# Editing a nanobody against a Marinobacter ACT domain protein

The target is an ACT domain-containing protein from an unclassified Marinobacter, possibly just one domain of it.

Target sequence: MSQPTAQEYQIDCQMTSEPAALERLCQVVRVRGFEVTDVNASLRDQQWRIALTVRGSRSVEMLRKQLEKLHTVERVIADAALRVTQRSA

Starting nanobody: QVQLQESGGGLVQAGSSLRLACAATGSISGISSLGWYRQAPGKQRGMVAIINVDGLTLYADSVKGRFTISRDNAKNTVYLQMNSLKPEDTATYYCHALSSSRYGYEISFPDYWGQGTQVTVSS

Backbone model:
Amino acid sequence: MSQPTAQEYQIDCQMTSEPAALERLCQVVRVRGFEVTDVNASLRDQQWRIALTVRGSRSVEMLRKQLEKLHTVERVIADAALRVTQRSA
Amino acid sequence: QVQLQESGGGLVQAGSSLRLACAATGSISGISSLGWYRQAPGKQRGMVAIINVDGLTLYADSVKGRFTISRDNAKNTVYLQMNSLKPEDTATYYCHALSSSRYGYEISFPDYWGQGTQVTVSS
Repeated sequence: MSQPTAQEYQIDCQMTSEPAALERLCQVVRVRGFEVTDVNASLRDQQWRIALTVRGSRSVEMLRKQLEKLHTVERVIADAALRVTQRSA
Repeated sequence: QVQLQESGGGLVQAGSSLRLACAATGSISGISSLGWYRQAPGKQRGMVAIINVDGLTLYADSVKGRFTISRDNAKNTVYLQMNSLKPEDTATYYCHALSSSRYGYEISFPDYWGQGTQVTVSS
């Protein structure tokens, strides 16, 4: 059996800063079949600005739509062009 | 249901270390992250450190380099090693767990909180 090629994507998210919001964001990524490989989070004006690096072979647009359904999420941008696995040996 | 039990809080002098532990029991198979929040009087409860099931960690900027979160997956226990404690670290520290539950097509992410353990750092 062959597997689709895994790719890396950057997801930029703006969301409210209630407890557990960041944990839920990351868990949606995981249950949709992606791995979270990096997280950067900063709090500005009582709002989280979160940059996730995710890896997976499923549709990132479907993931983005699922993330937008979280009540804490105000904006989600997914960018497939940022870093595809071009630096592997 | 998940039950969380914190331990390890106390009164210490500035510069000291403490290690908090939080054991999760009950319906623990769905836990996807464990972590620590803290709340000082008059302030909102804030994230201190999170560790997810894959070992990814995140720290509040105010504790980076001083606090270390770790997890014993076999025991579903999370630890917070707190070094170089400062008076501003004084707070009630709460253990937090996020769980995942898939029921048919729906996925829910219930969370659970411990009762808290007091950490007081005197100058």

The site centers on a helix running from target L22 to R32, with loop residues P19 and A20 before it and a strand carrying V36 and V39 beside it. Nanobody numbering is sequential along the chain, and CDR1 to CDR3 are its binding loops. All structures and binding outcomes here are computed, not measured. Each step edits the nanobody's running best and is compared with it.

## Step 1: S33H + L56Y

S33 in CDR1 grazes target E23, and L56 in CDR2 rests on target V36. What do two aromatic rings do here? The pair is predicted to be very harmful and is dropped. No reliable pose emerges, so the contacts offer no explanation.

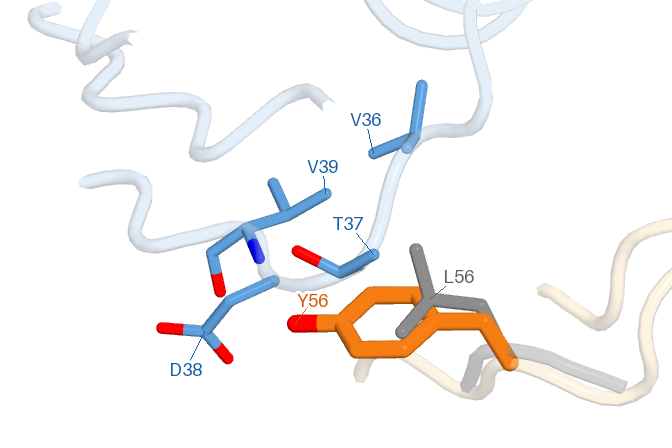
L56Y laid onto the earlier design's pose near target V36 to V39, with the old side chain gray, the new one orange and target residues blue. Throughout, dashed lines are the polar contacts of just the one model drawn; the discussion ignores those that don't recur across predictions.

## Step 2: S32A + V53I

S32 in CDR1 contacts and hydrogen-bonds to target Q27, while V53 in CDR2 skims target R30. How do two greasier side chains fare? Predicted affinity rises, and both edits carry forward. A32 still lies against Q27 without the hydrogen bond, and I53 remains marginal at R30. The contacts explain neither the gain nor which edit supplies it.

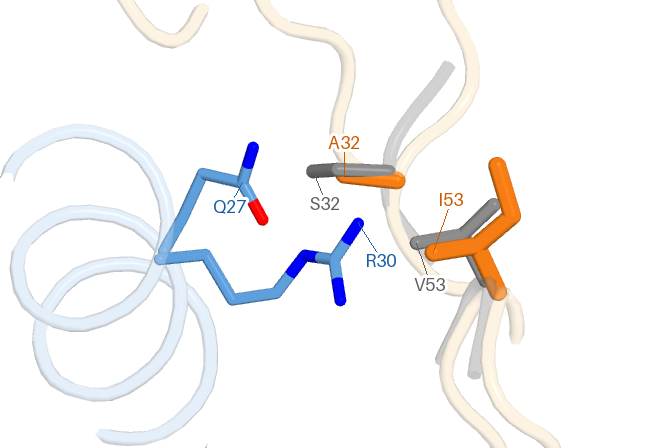
S32A + V53I beside target Q27 and R30.

## Step 3: D111A

D111 in CDR3 touches target A20 and forms a salt bridge with target R24. What follows from trimming it to a methyl group? The edit is expected to hurt badly, so D111 stays. A111 only brushes R24. A polar group may matter beside this arginine, though this edit cannot separate polarity from charge.

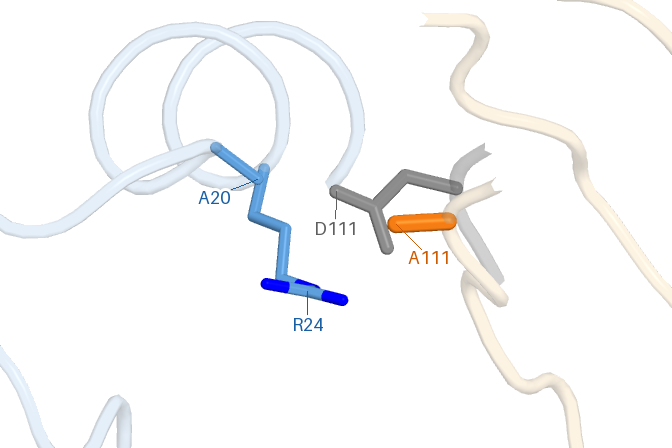
D111A near target A20 and R24.

## Step 4: I50Y + L98D

I50 in CDR2 lies against target L22 and E23, and L98 in CDR3 against target E23, R24 and Q27. How does the helix receive a ring and an acid? Predicted affinity falls steeply, and neither is kept. There is no dependable pose to inspect. Tyrosine might crowd the helix, or aspartate might repel E23.

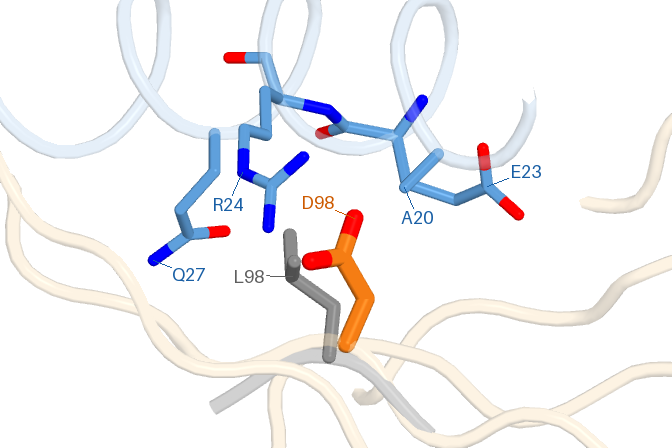
L98D laid onto the earlier design's pose near target A20, E23, R24 and Q27.

## Step 5: I53M + L98F

I53 just reaches target R30, and L98 covers target E23, R24 and Q27. What comes of a more flexible chain and a larger one? They are predicted to destabilize the complex greatly and are discarded. M53 finds no steady partner, while F98 adds target A20. Elsewhere, binder D111 loses its salt bridge, and binder F109 loses target V31 and its backbone hydrogen bond to R24. The new ring may displace its CDR3 neighbors.

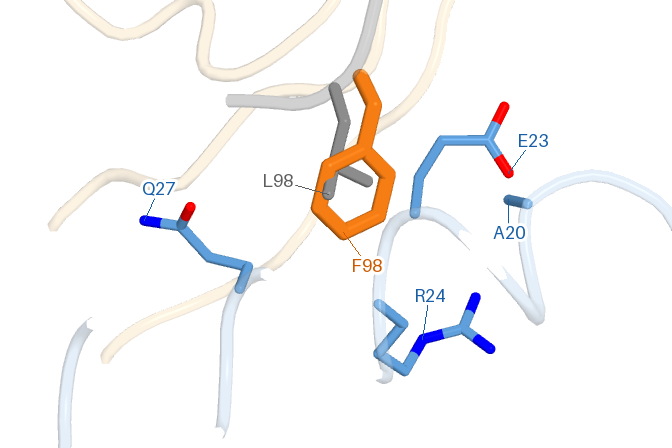
L98F among target A20, E23, R24 and Q27.

## Step 6: L98F + F109Y

L98 sits on target E23, R24 and Q27. F109, also in CDR3, spans target R24, Q27, V28 and V31, and its backbone hydrogen-bonds to R24. What happens when both grow? The combination is expected to hurt severely and is set aside. F98 again reaches A20, but Y109 keeps only Q27, and the D111 salt bridge breaks. Both F98 designs disturb the same region, suggesting crowding, although neither tests that edit alone.

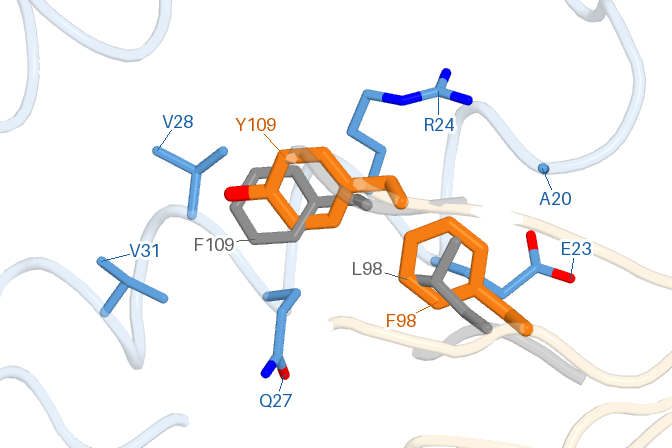
L98F + F109Y with target A20, E23, R24, Q27, V28 and V31.

## Step 7: F109S

The F109 ring covers target R24, Q27, V28 and V31. How does a small polar residue compare? Predicted affinity falls, so F109 remains. S109 keeps the backbone bond to R24 and hydrogen-bonds to Q27, but the ring's packing is gone. Binder A32 and S100 also let go of Q27, and binder I107 of V31. One new hydrogen bond apparently cannot replace broad nonpolar coverage.

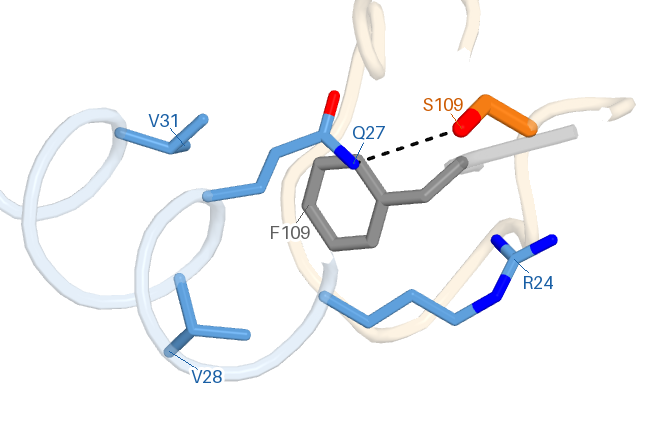
F109S facing target R24, Q27, V28 and V31.

## Step 8: D111S

D111 still touches target A20 and pairs with target R24. What does a neutral hydroxyl do in its place? The edit is predicted to be harmless, but brings no gain and is not adopted. S111 merely grazes A20, and both the salt bridge and the F109 backbone bond disappear. The charge therefore looks dispensable. Serine may outdo alanine by staying polar, though the contacts do not show why.

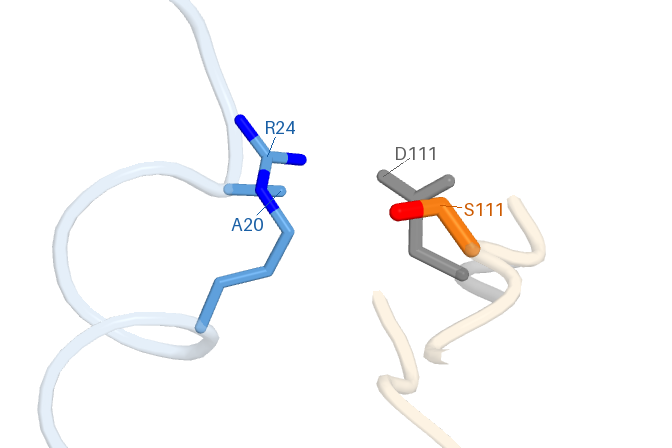
D111S near target A20 and R24.

## Step 9: N52L

N52 in CDR2 makes only glancing contact with target R30. What about a nonpolar residue of similar size? Leucine is predicted to stabilize the complex and joins the running best. L52 nestles against target C26 and R30, and binder L56 picks up target T37. Cysteine and the hydrocarbon stem of arginine probably offer a surface better suited to leucine than to an amide.

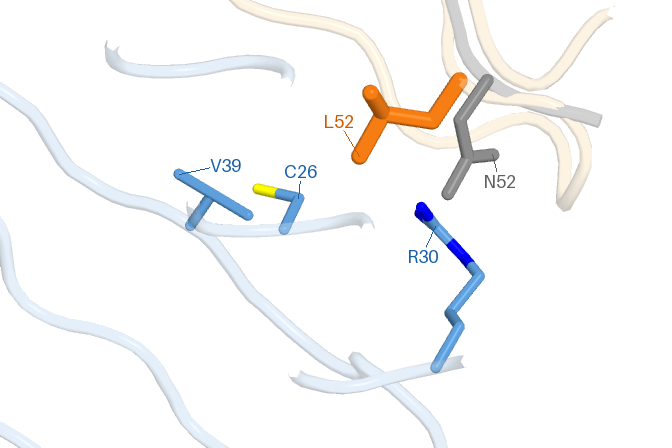
N52L beside target C26, R30 and V39.

## Step 10: L52A + D111L

L52 leans on target C26 and R30, while D111 meets target A20 and R24. What if the first shrinks and the second turns greasy? The pair is predicted to be strongly harmful and is rejected. A52 scarcely reaches R30, L111 keeps only A20, and binder F109 loses V31 and its backbone bond. Lost packing at 52 and lost polarity at 111 could both contribute.

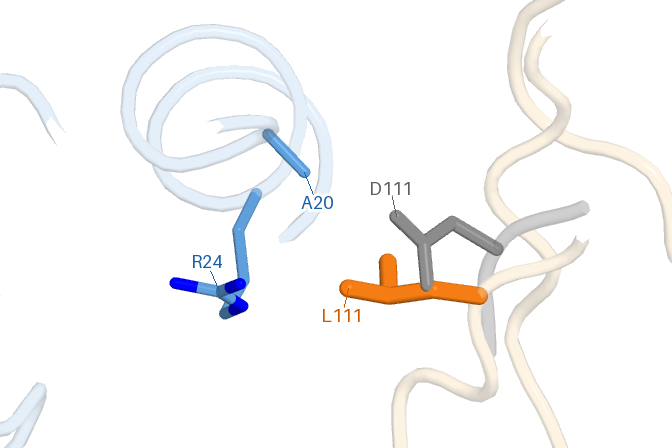
D111L near target A20 and R24.

## Step 11: H96L

H96 in CDR3 touches target A20 and E23 and hydrogen-bonds to the latter. How does leucine serve here? It is expected to hurt, and H96 is retained. L96 holds on to A20 alone. Leucine cannot donate a side-chain hydrogen bond, which probably leaves the E23 carboxylate less well satisfied.

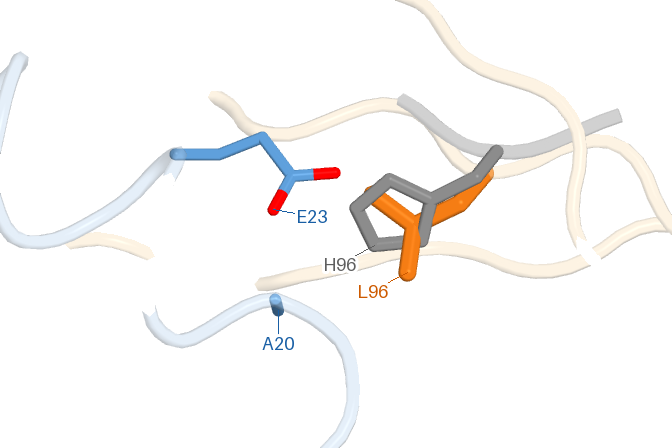
H96L facing target A20 and E23.

## Step 12: L58I + R102V

L58 in CDR2 contacts target L22, V39, N40 and A41, whereas R102 in CDR3 has no steady partner. What do two beta-branched residues bring? Together they are predicted to be helpful, and both carry forward. I58 keeps L22 and V39, V102 settles on target V31, and binder S100 packs against Q27. The gain comes despite losing the D111 salt bridge and F109's backbone bond and V31 contact. Valine meeting valine is a plausible reason, but the edits are not tested separately.

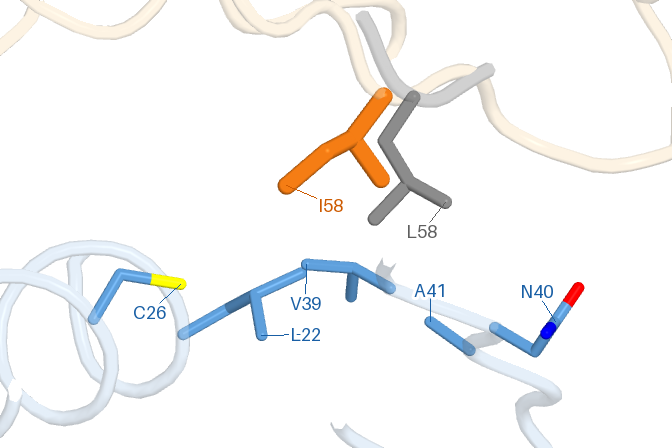
L58I with target L22, C26, V39, N40 and A41.

## Step 13: S33H

S33 still only skims target E23. What does histidine do by itself? Predicted affinity holds about level, so S33 stays. H33 lies against E23 and hydrogen-bonds to target Q27, but binder A32 loses Q27, perhaps an even trade. This points toward L56Y as the trouble in step 1, although the surrounding design has since changed.

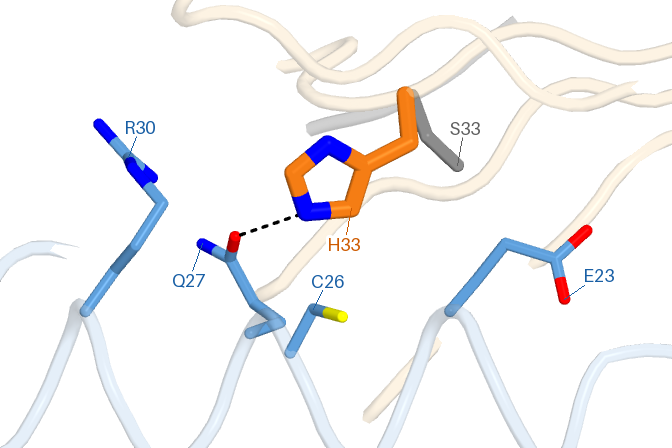
S33H near target E23, C26, Q27 and R30.

## Step 14: H96Y + D111Y

H96 touches target A20 and hydrogen-bonds to target E23, while D111 now only brushes A20. How do two tyrosines fare? They are predicted to destabilize the complex sharply and are left behind. Y96 still bonds to E23, Y111 grazes A20 and R24, and binder Y37 loses its packing on E23. Excess bulk is a possible cause, with neither edit singled out.

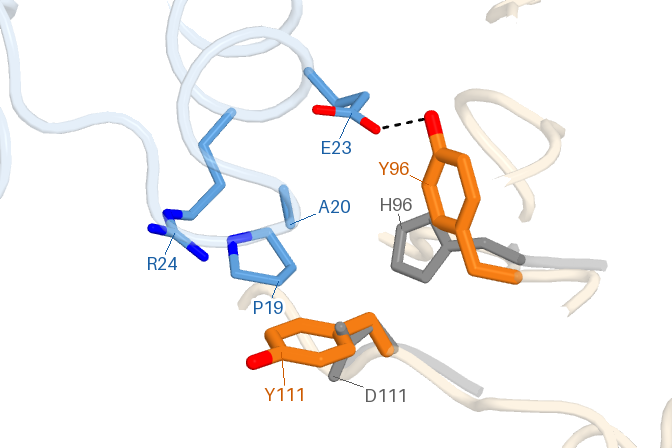
H96Y + D111Y around target P19, A20, E23 and R24.

## Step 15: Y105D + E106D

In CDR3, the backbone of Y105 hydrogen-bonds to target R32, and E106 has no lasting contact. What is the effect of two aspartates? They are expected neither to help nor to hurt, and are not kept. D105 preserves the backbone bond and D106 stays unengaged, so neither acid appears to find a charged partner.

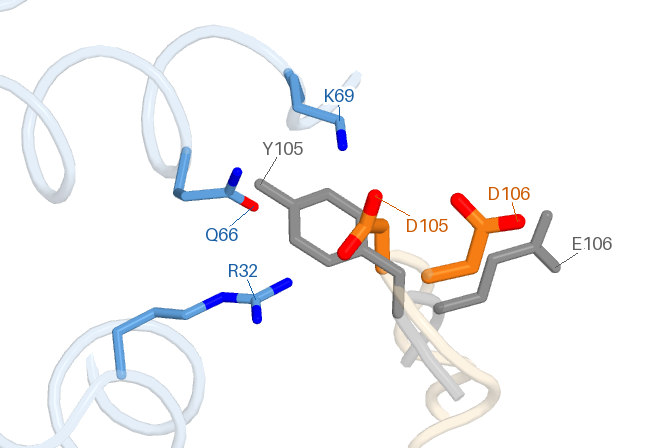
Y105D + E106D near target R32, Q66 and K69.

## Step 16: Y105L

Y105 meets target R32 through its backbone. What does leucine change? Predicted affinity hardly moves, and Y105 remains. L105 makes the same hydrogen bond. With tyrosine, aspartate and leucine all tolerated, the side chain seems to matter little.

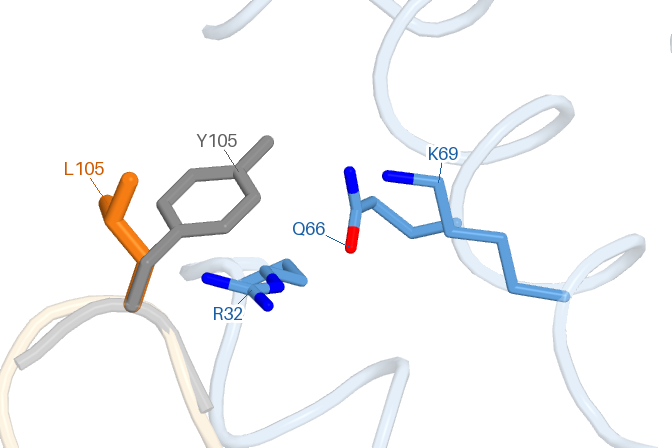
Y105L near target R32, Q66 and K69.

## What this target wants

The overall best is the step 12 design, carrying S32A + N52L + V53I + L58I + R102V. Its modelled interface is confident, and its predicted binding is far better than that of the start.

Final nanobody: QVQLQESGGGLVQAGSSLRLACAATGSISGIASLGWYRQAPGKQRGMVAIILIDGLTIYADSVKGRFTISRDNAKNTVYLQMNSLKPEDTATYYCHALSSSVYGYEISFPDYWGQGTQVTVSS

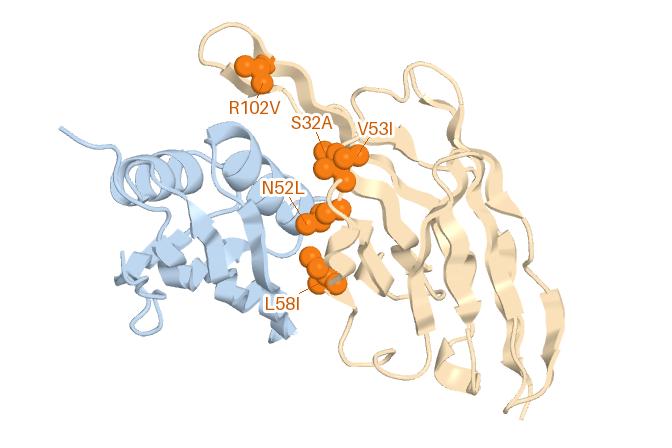
The whole final complex, with the target pale blue, the binder pale orange and side chains that differ from the start as orange spheres.

The predictions favor nonpolar side chains of moderate size along the helix and adjoining strand. Binder L52 covers target C26, with the clearest single-edit support. Binder I50 and I58 meet target L22, L56 meets target V36, and V102 and I107 share target V31. Binder L98 fits against target E23 and R24, while F109 supplies a broad ring over target R24, Q27 and V28. From the framework, binder Y37 and W113 rest on target P19, and M47 on target W48.

Polar needs appear selective. Target E23 favors hydrogen-bonding partners, provided by binder H96 and Y37, and target Q27 bonds to binder S100. Binder position 111 favors something small and polar, with no need for a salt bridge, while position 105 accepts varied side chains.

The predictions argue against leucine at binder position 96, serine at 109 and alanine at 111. New aromatic bulk at 50, 56, 96, 98 or 111, an acid at 98 and tyrosine at 109 also look risky, though each is seen only alongside another edit.